Tuning an antibody against a Rathayibacter antitoxin protein

The target is an antitoxin VbhA domain-containing protein from Rathayibacter, possibly just one domain of it. The site is largely helical, with some loop residues, and mixes charged and hydrophobic side chains.

Target sequence: MASSSRRWHVGAIVARVRASSAISASGLDTAARAARKLDVLRIADLVDAGRLTSEQAVEQFLRIVDEVSAGPSTSPNPILNG

Starting antibody Fv: VH: EVQLVQSGAEVKKPGESLKISCKGSGYTSIINIIGWVRQMPGKGLEWMGDILLNYGNTTYSEKFKVQVTISADKSISTAYLQWSSLKASDTAMYYCARGNPSLYNPPGWIFAYWGQGTLVTVSS VL: DIVMTQTPLSLSVTPGQPASISCRSSQSLLHKKYGTNLHWYLQKPGQSPQLLIYKVSNRYSGVPDRFSGSGSGTDFTLKISRVEAEDVGVYYCSQSGPFSTTFGQGTKVEIK

Backbone model:
């Protein structure tokens, strides 16, 4: 049974695609891009396993989008402190 | 380097509450699993449960899920193990352990880093 | 859930001789997508557990090559090709899944 698909809301699927695309299009070096791609896979695996909800995953994927699109920041982001 | 430092030994009486801590350093991944493992005197290792530190999501061993609470404060990189009413049978060494992000292997966890242990003694 | 059974529970070994520890699971540990999450830990006297072998046969960083793991399905083995004094302690096998982790009873290895 493809049980992983029933845990995914459309919004979470879209956010995952956006995160992968943003990483690929980012100005990060090769190692940093690979690390962020691994983060996307790990979040997805946690949703598939039932350890994260779709809502939690969306938050994390969109955070990745923001981080790789804006580049590194030297100041704390209140949203990241949560 | 990843390190896990646990709170000090505790001597308690039955019926008292207790919260012990596991503070980590070197957390660099959003995947930050912390597990709690009990070792009764002279006995083997028993997994009690774990927590995704950055999210607060917990999973409990069936044996322990009504006996303890696992929680976290990600702002200080700390996981907790808590009893509302201790029993003499809770006398044990309690370890925390953390997964290595480079060895993350869904669906399971590989506990590469271990705290020094917290000895809890519950006696009348 | 998954019961992990180790044999022997105690092992006394002459230095320089091999040692072998068996671990059997109550059901197959093979996951079609993720492989086999069977790990070995060592707890030396007075110390916290330490990871030796992960996913059946992979030595963790810093673990000497005299340690090797093998097996599949429900039957797994940890071998020490030449036991040294620093190898004494209790060896645990462990399975890990998304909703549970279980340990074997432990095998105490001593030098005679």
């Amino acid at each position: 049974m493809a049980s992983s698909s029933r845990r995914w809301h459309v919004g979470a699927i879209v956010a995952r695609v956006r995160a992968s695309s943003a990483i690929s299009a980012s100005g990060l070096d090769t190692a940093a891009r690979a690390a962020r791609k691994l983060d996307v896979l790990r979040i997805a695996d946690l949703v598939d396993a039932g350890r994260l909800t779709s809502e939690q995953a969306v938050e994390q994927f969109l955070r990745i989008v923001d981080e790789v699109s804006a580049g590194p920041s030297t100041s704390p982001n209140p949203i990241l402190n949560g | 380097e990843v390190q896990l430092v646990q709170s000090g030994a505790e001597v308690k009486k039955p019926g008292e509450s207790l919260k012990i801590s596991c503070k980590g350093s070197g957390y660099t991944s959003i995947i930050n699993i912390i597990g709690w493992v009990r070792q009764m005197p002279g006995k083997g290792l028993e997994w009690m449960g774990d927590i995704l530190l950055n999210y607060g999501n917990t999973t409990y061993s069936e044996k322990f899920k009504v006996q303890v609470t696992i929680s976290a404060d990600k702002s200080i990189s700390t996981a907790y193990l808590q009893w509302s009413s201790l029993k003499a049978s809770d006398t044990a060494m309690y370890y925390c352990a953390r997964g290595n992000p480079s060895l993350y292997n869904p669906p399971g966890w590989i506990f590469a880093y271990w705290g020094q242990g917290t000895l809890v003694t519950v006696s009348s | 859930d998954i019961v992990m059974t180790q044999t022997p529970l105690s092992l006394s070994v002459t230095p320089g001789q091999p040692a072998s520890i068996s671990c059997r699971s109550s059901q197959s540990l093979l996951h079609k997508k993720y492989g086999t999450n069977l790990h070995w830990y060592l707890q030396k006297p007075g110390q916290s557990p330490q990871l030796l072998i992960y996913k059946v046969s992979n030595r963790y960083s810093g673990v000497p090559d005299r340690f090797s793991g093998s097996g599949s399905g429900t039957d797994f083995t940890l071998k020490i090709s030449r036991v040294e004094a620093e190898d004494v302690g209790v060896y645990y096998c462990s399975q890990s899944g998304p909703f549970s982790t279980t340990f074997g009873q432990g095998t105490k290895v001593e030098i005679k």

None of these antibodies has been made or assayed; all structures and binding effects are predictions. Antibody residues are marked HC (heavy chain) or LC (light chain) and numbered sequentially along each chain, while unmarked residues belong to the target. Each design is built on the best so far, the baseline, and compared with it.

The first design changes HC Asp50 to Trp in CDR-H2, and predicted binding is weaker. The aspartate forms a salt bridge with Arg51, which a neutral indole cannot do. The variant has no reliable pose, so the lost charge pairing is only a likely cause.

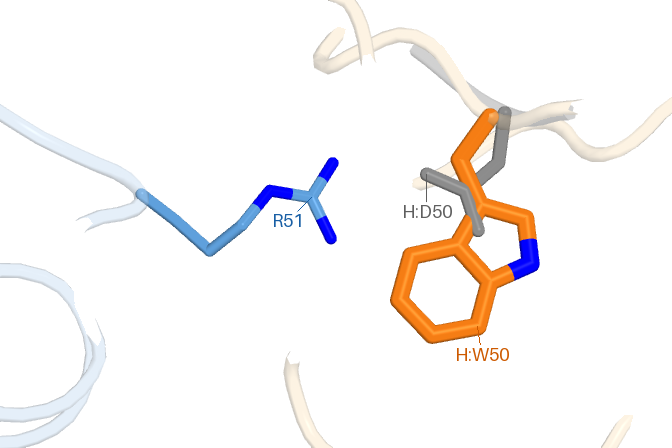
HC Asp50 to Trp beside Arg51, laid onto the baseline pose, with the old side chain gray, the new one orange and the target blue. Dashes in these pictures mark polar contacts in a single prediction; the text counts only contacts that most of the models share.

HC Thr59 to Trp, also in CDR-H2, is expected to hurt. The threonine hydrogen-bonds to the same Arg51. Tryptophan removes that hydroxyl and may crowd the arginine, though its placement is uncertain.

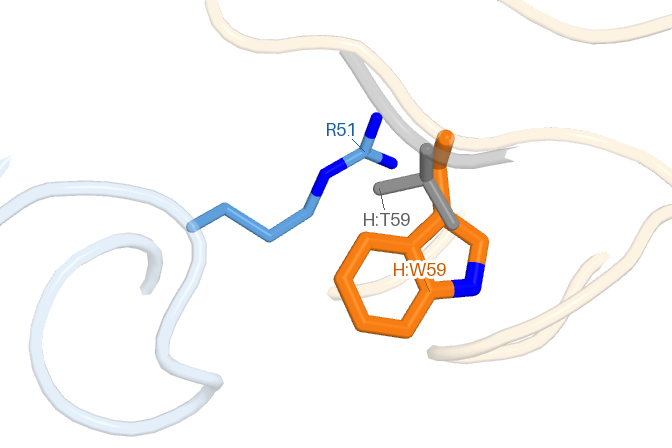
HC Thr59 to Trp, with target Arg51.

Changing HC Tyr55 to Asp in that loop is predicted to diminish binding. The ring lies against Leu52 and Gln60. No dependable structure emerges, but a short, charged side chain would plausibly cover the leucine poorly.

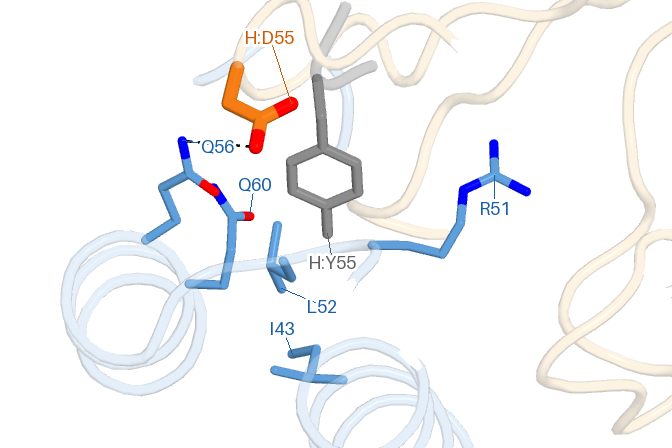
HC Tyr55 to Asp, with target residues including Leu52, Gln56 and Gln60.

With LC Phe99 to Ser in CDR-L3, predicted binding is about the same. The phenylalanine rests on Arg51, whereas serine finds no lasting partner. The antibody shifts and HC Ile30 meets Gln60, perhaps offsetting the loss. The mutation is not kept.

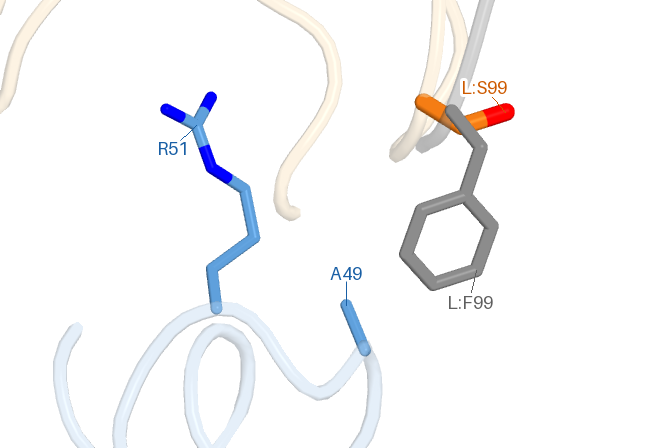
LC Phe99 to Ser, with target Ala49 and Arg51.

A design combining HC Asp50 to Ser and HC Asn57 to Leu is inferior by the score. In the baseline, these CDR-H2 residues supply the Arg51 salt bridge and hydrogen bonds to Gln56 and the Arg51 backbone. Serine lacks the charge and leucine the polar amide, but without a trustworthy pose or separate variants, neither can be singled out.

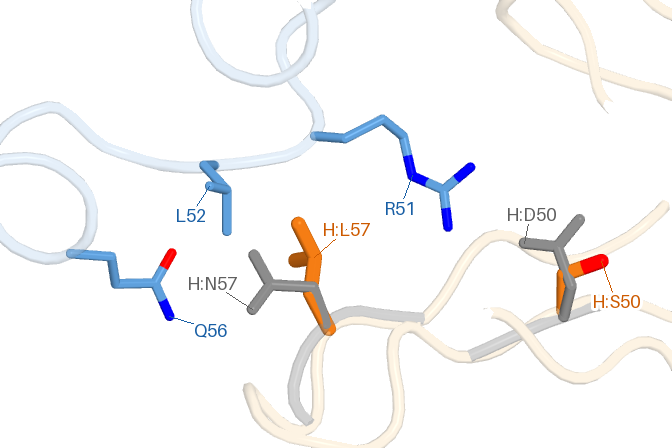
HC Asp50 to Ser and HC Asn57 to Leu, laid onto the baseline pose near Arg51, Leu52 and Gln56.

HC Ile31 to Trp, in CDR-H1, gives a design predicted to bind more weakly. The isoleucine nestles against Arg42 and Leu46 on a target helix. An indole may be too large there, although the new pose is unresolved.

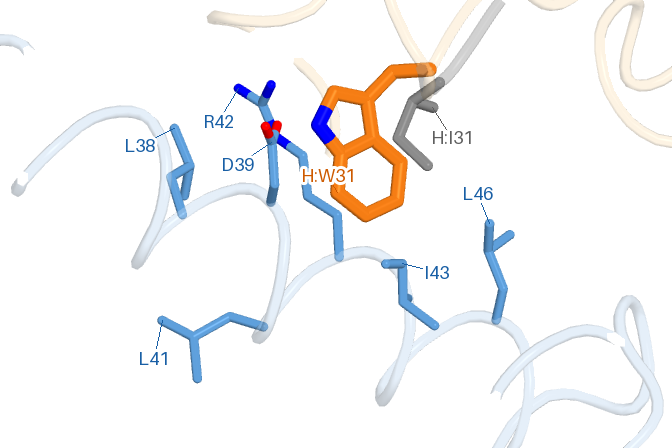
HC Ile31 to Trp, laid onto the baseline pose near Arg42, Ile43 and Leu46.

In CDR-H3, HC Pro106 to Gly is predicted to boost binding. Proline only leans on Asp45, while glycine makes a backbone hydrogen bond to it. Glycine has the amide hydrogen that proline lacks, and its flexibility probably lets the loop resettle. HC Tyr104 leaves Asp45, LC Tyr34 moves against it, and HC Pro107 reaches Ala49. This design becomes the baseline.

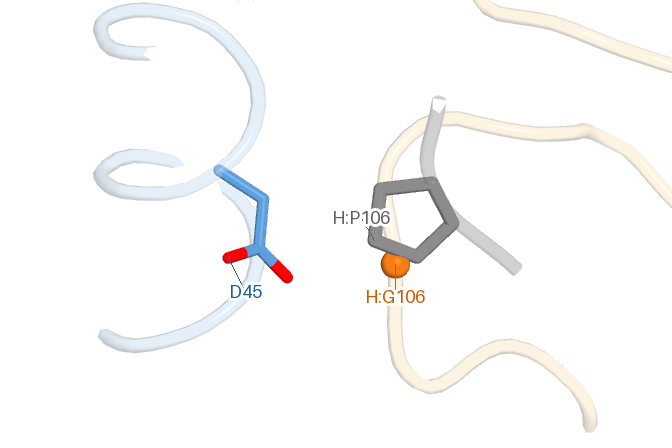
HC Pro106 to Gly, with target Asp45.

Together, HC Asn100 to Leu and HC Gly106 to His are expected to hurt. The asparagine has no stable target contact, and the glycine provides the backbone bond to Asp45. Either replacement could disturb the shape of CDR-H3, but the modelled complex is too uncertain to tell.

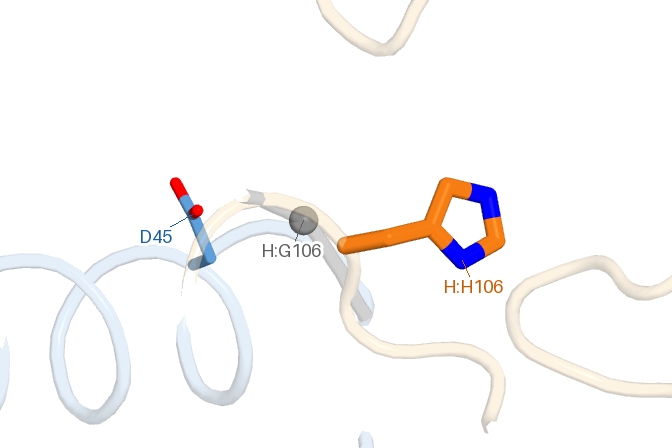
HC Gly106 to His, with target Asp45.

Pairing HC Leu52 to Met with LC Pro98 to Ala makes predicted binding stronger. In the baseline, the CDR-H2 leucine touches Arg51; the longer, more flexible methionine also reaches hydrophobic Leu46. In CDR-L3, alanine keeps the backbone hydrogen bond to Arg51 but gives up proline's contact with Ala49. Elsewhere, the HC Leu103 backbone bonds to Arg42, HC Tyr104 moves from Arg42 to Leu38 and Leu41, and HC Ile31 loses Ile43. Better hydrophobic coverage may explain the gain, and both mutations carry forward.

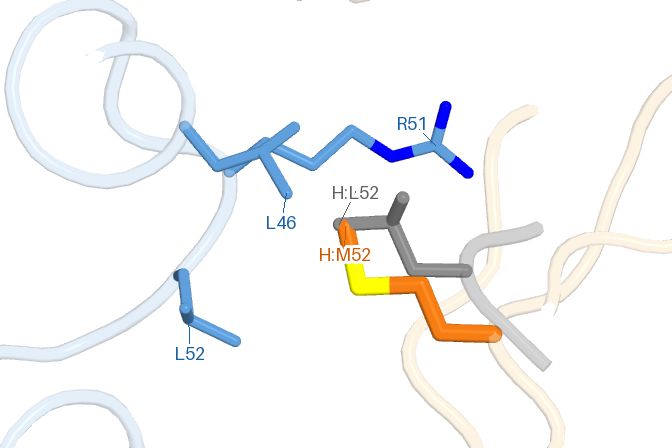
HC Leu52 to Met, with target Leu46, Arg51 and Leu52.

HC Ser29 to Gly, in CDR-H1, is expected to help. Serine hydrogen-bonds to Glu67, whereas glycine merely grazes Asp39. Its neighbours gain, however: HC Ile30 settles against Gln60 and HC Ile31 regains Ile43. A more pliable backbone may allow packing worth more than the lost bond. The glycine joins the baseline.

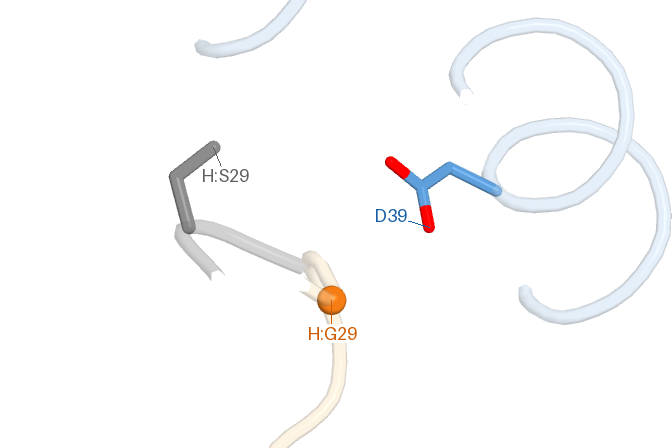
HC Ser29 to Gly near Asp39, with the earlier antibody laid onto the new pose.

The design with HC Trp109 to Glu and LC Tyr34 to Lys is predicted to bind more tightly. The CDR-H3 tryptophan lies against Arg42, and glutamate turns that contact into a salt bridge. In CDR-L1, lysine preserves tyrosine's packing on Asp45 and adds salt bridges to Asp45 and Asp48. HC Ile31 gains Arg42, while HC Leu103 loses its bond there and HC Pro107 leaves Leu46 and Ala49. Complementary charges seem to suit this helix better than aromatic rings, though each mutation's share is unknown. Both are kept.

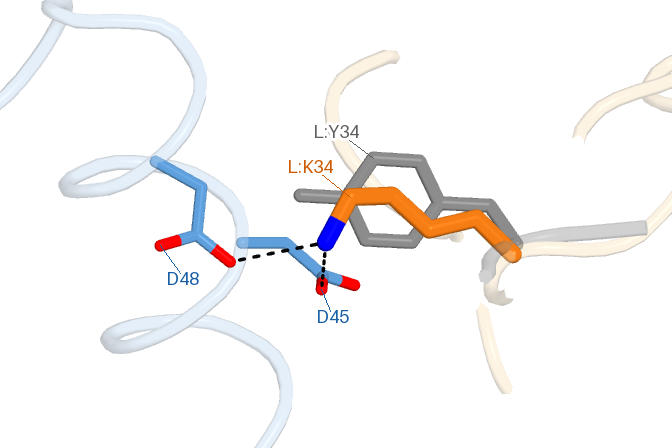
LC Tyr34 to Lys near Asp45 and Asp48, with the earlier antibody laid onto the new pose.

With HC Ile33 to Tyr and LC Phe99 to Ile, predicted binding is far weaker. The CDR-H1 isoleucine hardly reaches Arg42 and Arg51, while tyrosine presses on Leu46 and Arg51 and hydrogen-bonds to the latter. On the LC, packing against Ala49 and Arg51 dwindles to a brush with Ala49. The antibody shifts, HC Ile31 loses Ile43, and backbone bonds break from HC Ile30 to Asp39 and from HC Gly106 to its current partner, Arg42. The local gain apparently cannot repay the wider disruption.

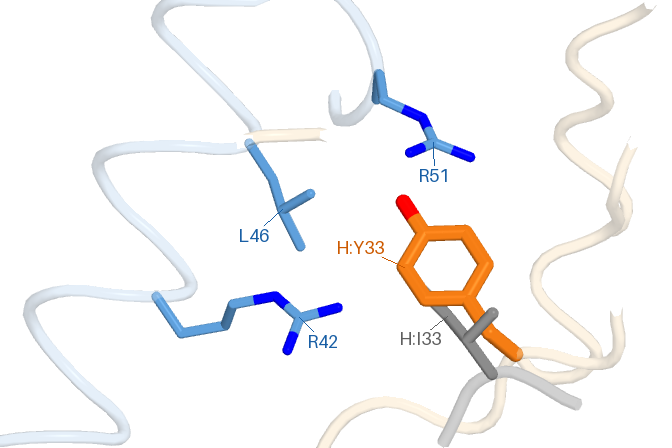
HC Ile33 to Tyr, with target Arg42, Leu46 and Arg51.

HC Tyr55 to Asn plus HC Pro107 to Tyr is inferior by the score. The baseline's HC Tyr55 covers Leu52, Gln56 and Glu59 and hydrogen-bonds to Glu59, Gln60 and the Gln56 backbone. Asparagine reaches only Gln56 and the Arg51 backbone. At HC position 107, either residue rests on Asp45. Hydrogen bonds appear elsewhere, but HC Ile30 loses its Asp39 bond and its packing on Ile43 and Arg63, suggesting that new polar contacts do not replace the lost fit.

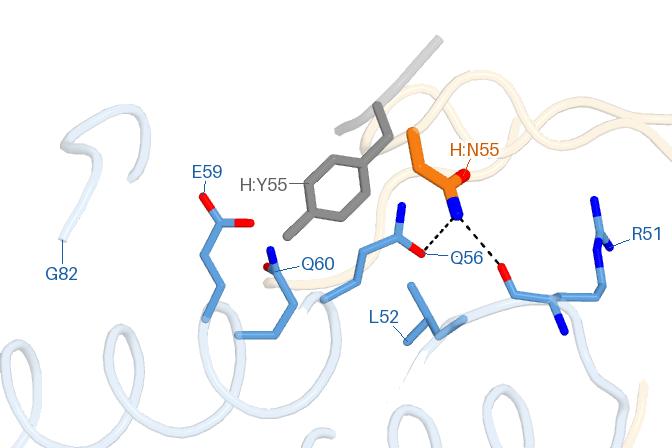
HC Tyr55 to Asn, with target residues including Arg51, Leu52, Gln56 and Glu59.

Combining HC Gly29 to Thr with HC Tyr104 to Lys is predicted to diminish binding sharply. Threonine, like glycine, only skims the target. The tyrosine sits against Leu38 and hydrogen-bonds to Asp45, while lysine holds no steady contact despite its complementary charge. HC Ile30 also loses Ile43, and LC Lys34 its bridge to Asp48. Losing the ring is a plausible cause, but threonine may also restrict CDR-H1.

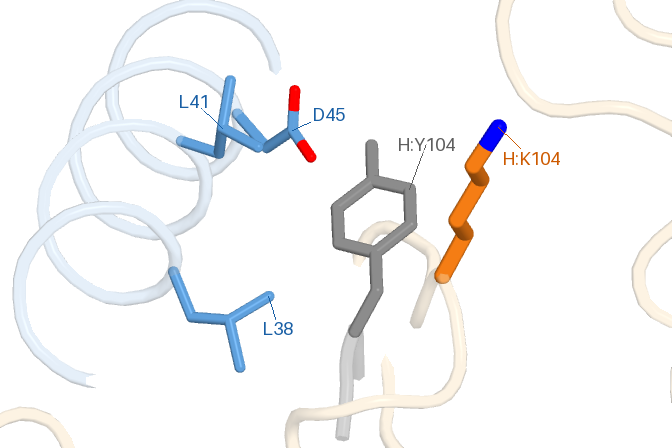
HC Tyr104 to Lys, with target Leu38, Leu41 and Asp45.

HC Leu53 to Asp with LC Phe99 to Glu is expected to hurt greatly. Neither residue at HC position 53 engages the target, and glutamate loses the ring's contacts with Ala49 and Arg51 without pairing with the arginine. The pose moves, and despite some new contacts, CDR-H1 loses interactions with Asp39, Arg42 and Ile43. Since serine is tolerated at LC position 99 in the starting antibody, ring loss alone may not explain this.

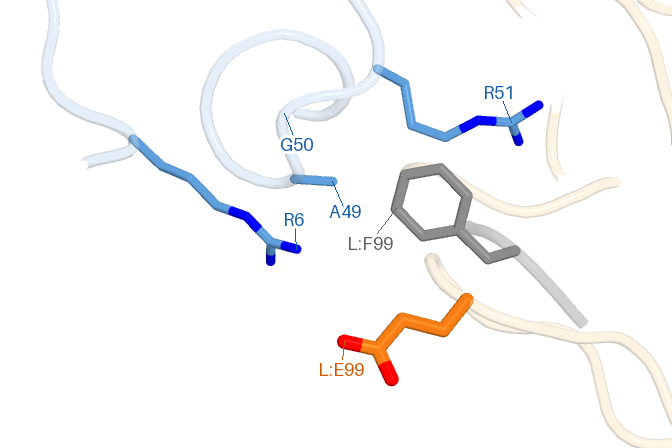
LC Phe99 to Glu, with target Arg6, Ala49, Gly50 and Arg51.

The best design overall carries HC Ser29 to Gly, HC Leu52 to Met, HC Pro106 to Gly, HC Trp109 to Glu, LC Tyr34 to Lys and LC Pro98 to Ala. It is predicted to bind far more tightly than the start, with a confidently modelled interface.

Its sequence: VH: EVQLVQSGAEVKKPGESLKISCKGSGYTGIINIIGWVRQMPGKGLEWMGDIMLNYGNTTYSEKFKVQVTISADKSISTAYLQWSSLKASDTAMYYCARGNPSLYNGPGEIFAYWGQGTLVTVSS VL: DIVMTQTPLSLSVTPGQPASISCRSSQSLLHKKKGTNLHWYLQKPGQSPQLLIYKVSNRYSGVPDRFSGSGSGTDFTLKISRVEAEDVGVYYCSQSGAFSTTFGQGTKVEIK

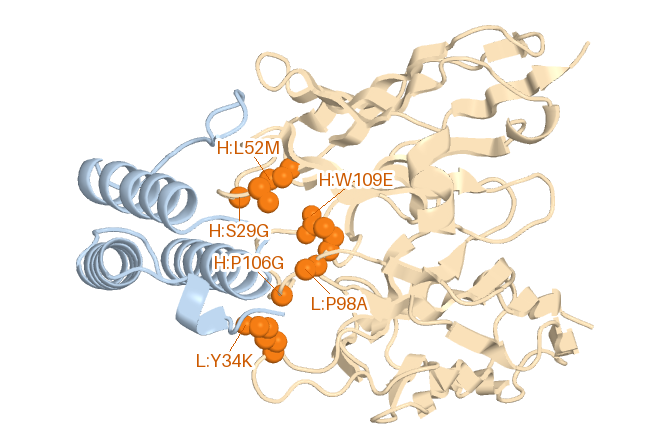
The final complex, with the target pale blue, the antibody pale orange and side chains that differ from the start as orange spheres.

Against this target, the predictions favor well-placed complementary charges: HC Asp50 for Arg51, supported by the HC Thr59 hydroxyl, HC Glu109 for Arg42, and LC Lys34 for Asp45 and Asp48. They favor aliphatic side chains at HC positions 30, 31 and 52 over the Ile43 and Leu46 patch, and tyrosines at HC positions 55 and 104, which both pack and hydrogen-bond. Glycine suits HC positions 29 and 106, probably by letting the loops settle. Some of these preferences rest on paired mutations and remain tentative. The predictions argue against tryptophan at HC positions 31, 50 and 59, against replacing those tyrosines with small polar or charged residues, and against combinations that loosen CDR-H1's hold on Asp39 and Ile43.